Scientist: A phenylalanine stands out on the target's last helix, its ring surrounded by binder side chains. The target is a DUF4440 domain-containing protein from Fistulina hepatica ATCC 64428, and we start with a 93-residue minibinder.

Target: MSSDAAAKWIHTYNDLMNKKDMEKLLEFGILENTVISFMNDEQHGKAAIIARWQENSQHFVSHTTEITHIDVVGKTAYAHGIGKAVLKVDPTNEIIGKSLAVFEFMDDKFELGVSKLVRLSIFTDTFDVFSKILAAKLKA

Starting binder: GRKISAEEEKADKEMAAALLEKIAELKRNPEKTTKEEIEAAEQVYMDAMKVALKKYKAAGREKFARKLRDAIDFVNSKSSSGYGYMKIIAPSL

Predicted structure:
């Protein structure tokens, strides 16, 4: 069924993201013109997406997402998750937060390694992460 | 002109960071924290950051003044929406 296929696709994507296997992640799900947005911040295409991931990775000892629920409507999937992050500037504390990732696919087949994203939009409350990074920046 | 000592600058930097971390702590513990407490902490923060910003701009210390401006924008951007602070640093997840 298409919802089961979408779930497999999204769990596979999430596993690659959690492993930080960026080369395989790009090959698996990203087009040359895919847009990934994080709240209001958009990256258009592979080069911008890679640059943003590299920039973000500098702040974290670790960050992972566990998917808790997926809803599928046509070519769009809504993945709810729980994120866990450890910041380099605060390495003894784990930040836990809820997230929503909206996966917009090029087709509704959800074939592993074949179906690609037109857009991925990520929504989460980032106040705790940003405040810790900014506090460290203020002190430097 | 007034010079700012290394000791004074360190204290100002630590105060700015501590006030920001206080807001984050209050927001993290909603069962122990009232809206009024958060608003009061935000007001203390905003007042202190604006005073420090004027002080460091007047002293020509532009690097720290820019950080203070960023700190003001981070909290001042629409209380619960947070649109402005998303532009200050790259988000995660």
């Amino acid at each position: 069924m298409s919802s089961d296929a979408a779930a497999k696709w999204i769990h596979t994507y999430n596993d690659l993201m959690n492993k930080k296997d960026m080369e395989k992640l790009l090959e698996f799900g990203i087009l040359e013109n895919t847009v990934i947005s994080f709240m209001n911040d958009e990256q258009h295409g592979k080069a911008a997406i890679i640059a943003r991931w590299q920039e973000n990775s500098q702040h974290f000892v670790s960050h992972t997402t566990e998917i808790t629920h997926i809803d599928v409507v046509g070519k769009t999937a809504y993945a709810h998750g729980i994120g866990k992050a450890v910041l380099k500037v605060d390495p003894t504390n784990e930040i836990i937060g809820k997230s929503l990732a909206v996966f917009e696919f090029m087709d509704d087949k959800f074939e592993l390694g074949v179906s690609k994203l037109v857009r991925l939009s990520i929504f989460t409350d980032t106040f705790d992460v940003f405040s810790k990074i900014l506090a460290a920046k203020l002190k430097a | 002109g007034r010079k700012i000592s290394a000791e004074e600058e360190k204290a100002d930097k630590e105060m700015a960071a501590a006030l920001l971390e206080k807001i984050a702590e209050l927001k993290r513990n909603p069962e122990k924290t009232t809206k009024e407490e958060i608003e009061a902490a935000e007001q203390v923060y905003m007042d202190a950051m604006k005073v420090a910003l004027k002080k460091y701009k007047a002293a020509g210390r532009e690097k720290f003044a820019r950080k203070l401006r960023d700190a003001i924008d981070f909290v001042n951007s629409k209380s619960s929406s947070g649109y402005g602070y998303m532009k200050i640093i790259a988000p995660s997840l």

Colleague: That ring is the target's Phe127. The binder's first and third helices lie along the stretch from there to Lys139. All the structures here are models, and every effect on binding is computed from them rather than measured.

Scientist: Do P91E and S92P, in the binder's tail, help or hurt?

Colleague: They are predicted to help. Pro91 only grazes the target, whereas the backbone of Glu91 hydrogen-bonds to the target's Lys137. Position 92 makes light contact either way. The pose shifts, and binder residues Ile88 and Ile89 gain backbone bonds to Lys137 and His59, respectively. The benefit may come from reseating this whole segment. Both changes enter the template, our best design so far.

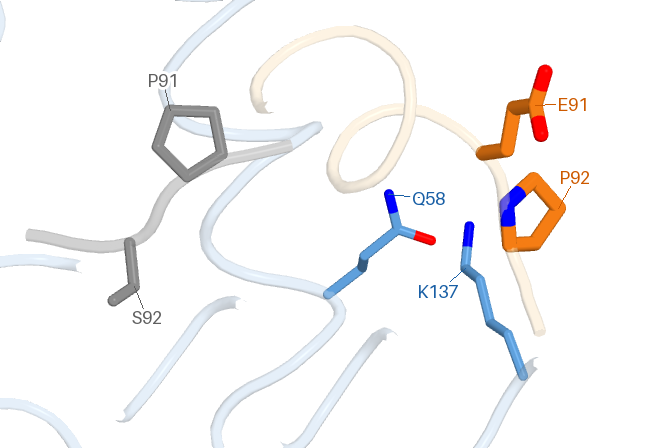
P91E and S92P near target Gln58 and Lys137, with the old binder laid onto the new pose, old side chains gray, new ones orange and target residues blue. The close-ups each come from a single predicted structure, whose polar contacts are dashed; some don't hold up in repeat predictions, and the text doesn't count them.

Scientist: With K27D and F74P, does the binder become less sticky?

Colleague: Yes, far less by prediction, and no reliable pose emerges. In the template, Lys27 in helix 1 leans on the target's Phe127, while Phe74 in helix 3 nestles among Phe127, Phe130, Ser131 and Leu134. Proline removes that ring and may disrupt the helix, and aspartate brings negative charge toward an acidic part of the target. Either could be responsible.

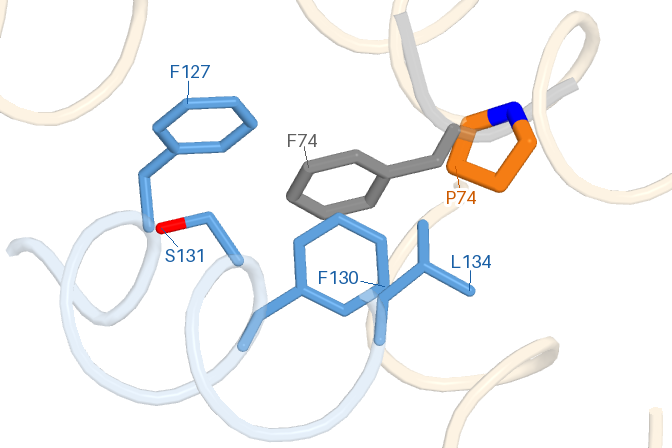
F74P beside target Phe127, Phe130, Ser131 and Leu134.

Scientist: Do R28K, F74Y, I88K and I89F reduce affinity?

Colleague: Yes, predicted affinity falls sharply, again without a credible pose. Besides Phe74, this round alters Arg28, which forms a salt bridge with the target's Asp128, and both helix 4 isoleucines. Ile89 normally rests on the target's Phe130 and Ile133. With so much changed, the cause stays open.

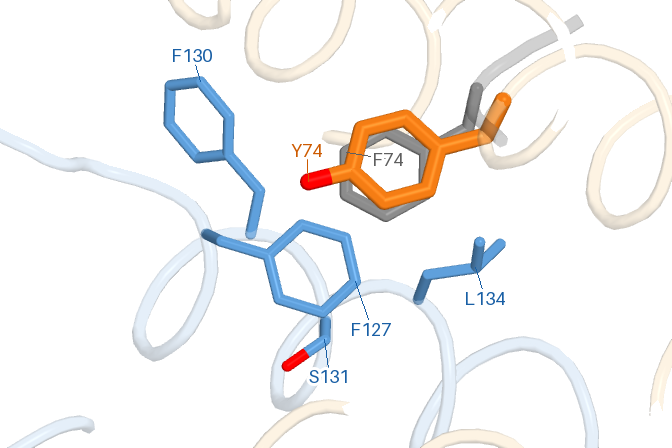
F74Y with target Phe127, Phe130, Ser131 and Leu134.

Scientist: Verdict on L20F, K67I, I88K and E91N?

Colleague: Detrimental, the models say. Phe20 in helix 1 keeps leucine's contacts with the target's Ser131, Leu134 and Ala135 and adds Leu138. But Ile67 in helix 3 cannot make lysine's hydrogen bonds to the target backbone at Lys137 and Ala140. Lys88 and Asn91 lose their backbone bonds to Lys137 too, and the pose moves. Those polar anchors plausibly outweigh the extra nonpolar contact.

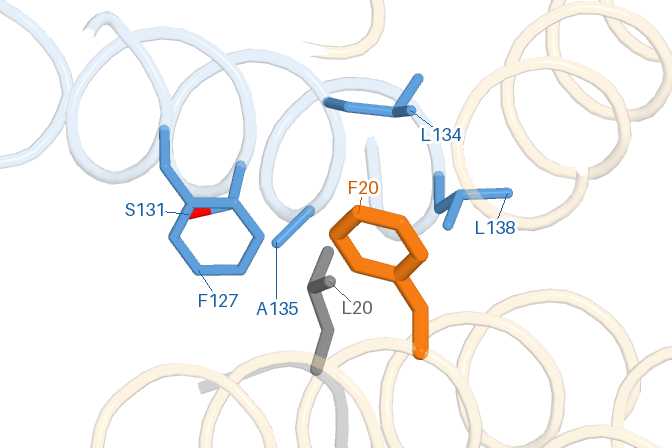
L20F near target Phe127, Ser131, Leu134, Ala135 and Leu138.

Scientist: Do K27N and P92M strengthen binding?

Colleague: No, predicted binding gets weaker. Asn27 still meets the target's Phe127, and Met92 reaches Leu134 and bonds to Lys137 through its backbone. However, the binder's Ile88 and Ile89 lose their backbone bonds, and its Phe64 leaves the target's Leu138. Proline's rigidity may help hold the tail in place.

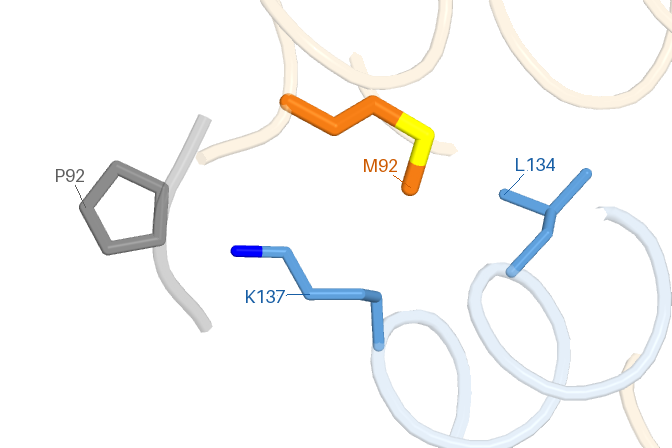
P92M near target Leu134 and Lys137, with the old binder laid onto the new pose.

Scientist: Do F74Y and I89F by themselves help or hurt?

Colleague: They hurt the prediction, though less than when R28K and I88K accompany them. Tyr74 keeps the old contacts and adds a hydrogen bond to the backbone of the target's Phe127. Phe89 extends beyond isoleucine's reach to the target's Asn56, His59, Phe60 and Val129. The contacts don't explain the decline.

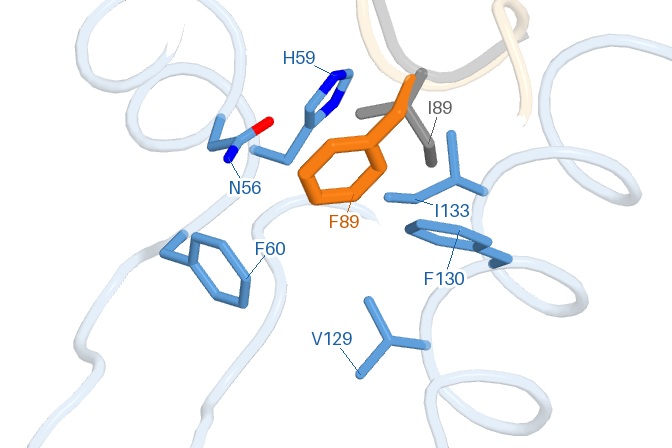
I89F among target Asn56, His59, Phe60, Val129, Phe130 and Ile133.

Scientist: With K27L and Y85I, is the binder less sticky?

Colleague: No, it is modelled as about equally sticky, so the template stays. Leu27 takes over lysine's contact with the target's Phe127, and Ile85 in helix 4 takes over tyrosine's with Phe130. In this pose, a nonpolar side chain seems enough for each job.

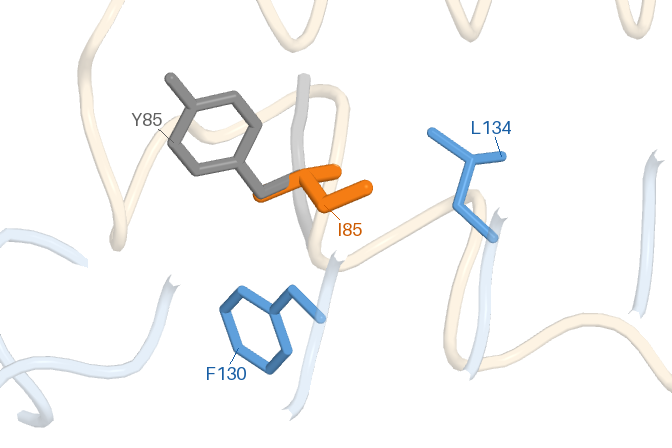
Y85I near target Phe130 and Leu134.

Scientist: Do K67E and P92E reduce affinity?

Colleague: Yes, computed affinity drops. Glu67 only brushes the target and loses lysine's bonds to Lys137 and Ala140. That makes chemical sense, since backbone carbonyls at the end of a helix need a hydrogen-bond donor. Glu92 finds no lasting partner, and the binder's Ile88 loses its backbone bond, so either change may contribute.

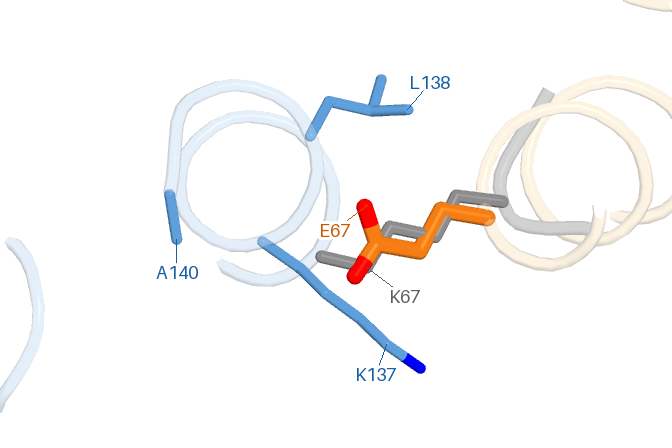
K67E beside target Lys137, Leu138 and Ala140.

Scientist: Verdict on I89M and L93I?

Colleague: Beneficial in the predictions, and both join the template. Met89 keeps the target's Phe130 and Ile133, spreads onto Asn56, His59 and Phe60, and adds a backbone bond to Gln58. A flexible chain may suit this pocket better than the rigid ring tried earlier, though neither change is tested alone. At the binder's tip, Ile93 keeps the target's Ala136 and Lys137 and adds its Val89. The binder's Tyr85 now sits against Phe38, Asp41, Arg52 and Phe130, with a hydrogen bond to Asn56.

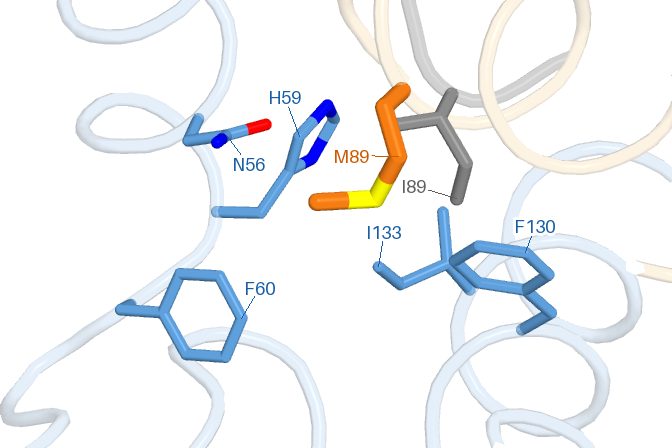
I89M among target Asn56, His59, Phe60, Phe130 and Ile133.

Scientist: Do D70S, F74M, Y85F and A90S strengthen binding?

Colleague: No, binding is expected to weaken. Met74 retains only the target's Phe130 out of the patch phenylalanine covers. Phe85, lacking the hydroxyl, loses the bond to Asn56 along with contact to Asp41 and Arg52. Positions 70 and 90 have little contact before or after, so the aromatic positions are the likelier causes.

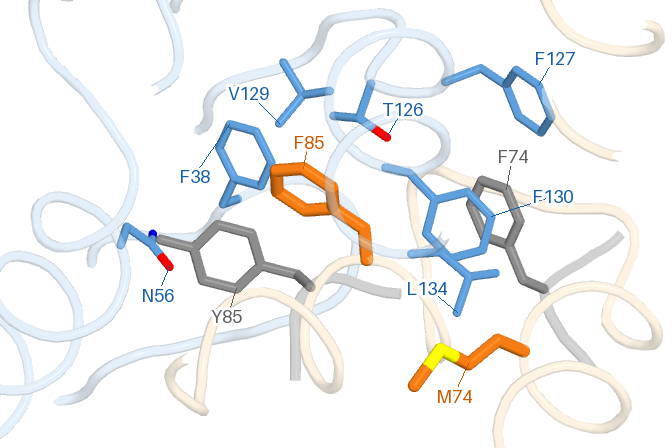
Y85F and F74M with target Phe38, Asn56, Thr126, Phe127, Val129, Phe130 and Leu134.

Scientist: Do G82F and I93T help or hurt?

Colleague: The modelling says they hurt. Phe82, in the loop before helix 4, rests on the target's Asn40 and Asp41, which glycine only skims. Thr93 keeps isoleucine's partners but offers less nonpolar surface. Meanwhile, the binder's Ser81 leaves Met39, Tyr85 leaves Asn56, and Lys87 loses a backbone bond to Lys137. Replacing glycine may distort the loop.

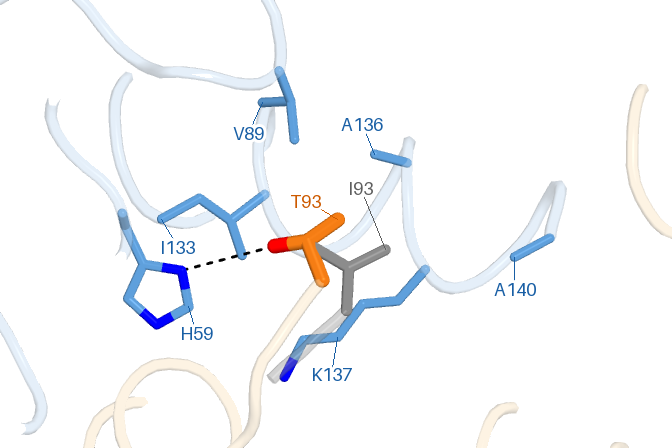
I93T near target His59, Val89, Ile133, Ala136, Lys137 and Ala140.

Scientist: With F74V and K87R, does the binder become less sticky?

Colleague: Yes, less sticky in the models. Val74, like methionine, reaches only the target's Phe130, which suggests that a ring is needed to span this patch. Arg87 in helix 4 keeps the charge but loses the backbone bond to Lys137, so it may share the blame.

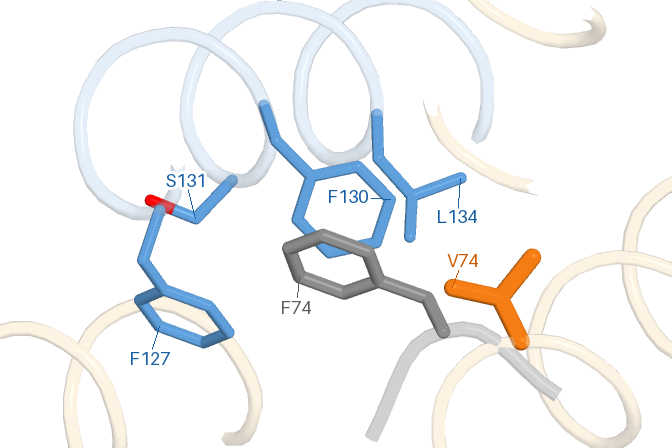
F74V beside target Phe127, Phe130, Ser131 and Leu134.

Scientist: Do L68D and Y85L reduce affinity?

Colleague: Yes, the predicted loss is large, with no dependable pose. Leu68 hardly meets the target, brushing only Leu138, so a charge there might instead upset the binder's own packing around helix 3. Leucine at 85 cannot bond to the target's Asn56. Isoleucine is tolerated there in the earlier round, but that template asks less of the position.

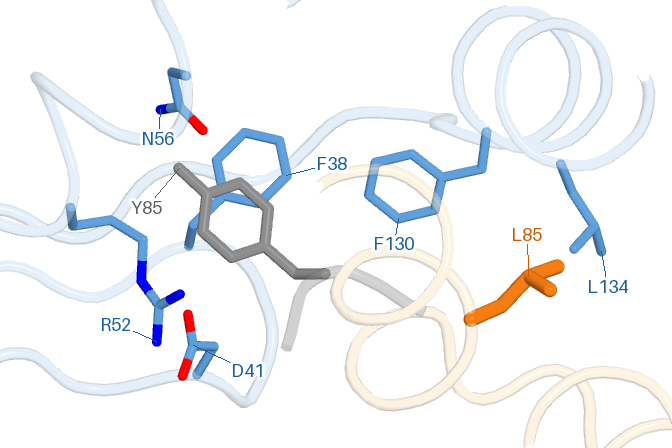
Y85L laid onto the earlier design's pose, with target Phe38, Asp41, Arg52, Asn56, Phe130 and Leu134.

Scientist: Verdict on S81Y and A90K?

Colleague: Neutral by prediction, so neither is kept. Tyr81 in the loop adds the target's Asn40 to serine's contact with Met39. Lys90 in helix 4 firms up alanine's faint contacts, lying against Glu55 and bonding to Gln58 through its backbone. But the binder's Tyr85 loses Arg52 and its bond to Asn56, so gains and losses may cancel.

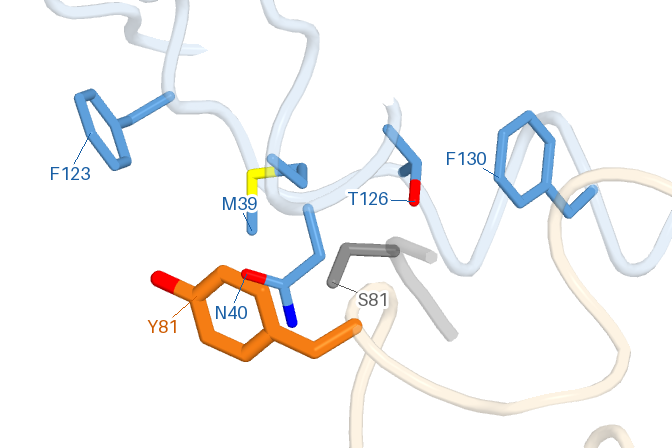
S81Y near target Met39, Asn40, Phe123, Thr126 and Phe130.

Scientist: Do F64M and Y85W strengthen binding?

Colleague: No, computed binding weakens. Met64 in helix 3 gives up phenylalanine's contact with the target's Leu138. Trp85 still meets Phe38, Asp41 and Phe130 but loses Arg52 and Asn56. The larger ring apparently can't replace tyrosine's hydroxyl, though the loss at 64 could matter as much.

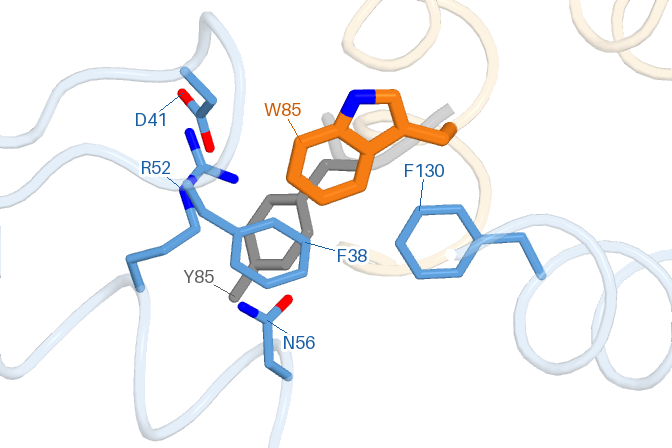
Y85W among target Phe38, Asp41, Arg52, Asn56 and Phe130.

Scientist: Do A16P, K27R, S81G and G84P help or hurt?

Colleague: They are predicted to help, and all are carried forward. Arg27 stays on the target's Phe127 and adds a salt bridge with Asp125. Gly81 trades serine's contact with Met39 for a backbone bond to Asn40. Pro16 touches Leu138 just as alanine does, though its helix 1 neighbors lose contact with Ala135 and Lys139. Pro84 has no steady partner but may stiffen the loop. The new polar links are a plausible explanation, but no change is isolated.

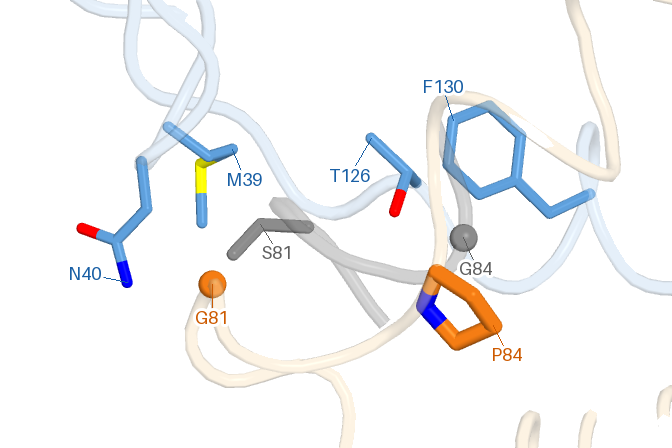
S81G and G84P near target Met39, Asn40, Thr126 and Phe130.

Scientist: Which design is best overall?

Colleague: That one, combining P91E, S92P, I89M, L93I, A16P, K27R, S81G and G84P. It is predicted to bind far better than the starting binder, with a confidently modelled interface.

Final binder: GRKISAEEEKADKEMPAALLEKIAELRRNPEKTTKEEIEAAEQVYMDAMKVALKKYKAAGREKFARKLRDAIDFVNSKSSGGYPYMKIMAEPI

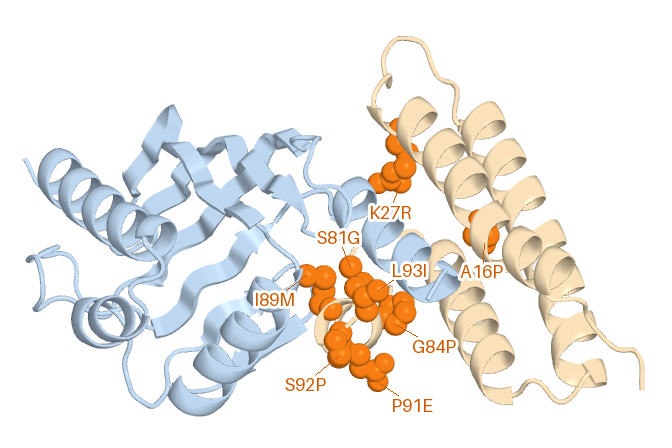
The final complex, with the target pale blue, the binder pale orange and side chains that differ from the start as orange spheres.

Scientist: So what does this target want from a binder?

Colleague: The predictions favor nonpolar cover along its last helix, with binder Phe74 spanning Phe127, Phe130 and Leu134, Leu20 alongside, and Phe64 on Leu138. They favor flexible Met89 in the pocket between His59, Phe60 and Ile133, Tyr85 bonding to Asn56, and nonpolar Ile93 at the tip. At the edges, they favor binder Arg27 and Arg28 facing Asp125 and Asp128, Lys67 donating hydrogen bonds to the end of the target helix, and a tail, including Pro92, whose shape allows backbone bonds to Gln58, His59 and Lys137.

Most changes come in groups, so the cautions are inferences. The predictions argue against replacing Phe74, Lys67 or Pro92, against swapping Tyr85 once it reaches Asn56, against aspartate at 27 or 68, and against extra bulk that costs existing hydrogen bonds.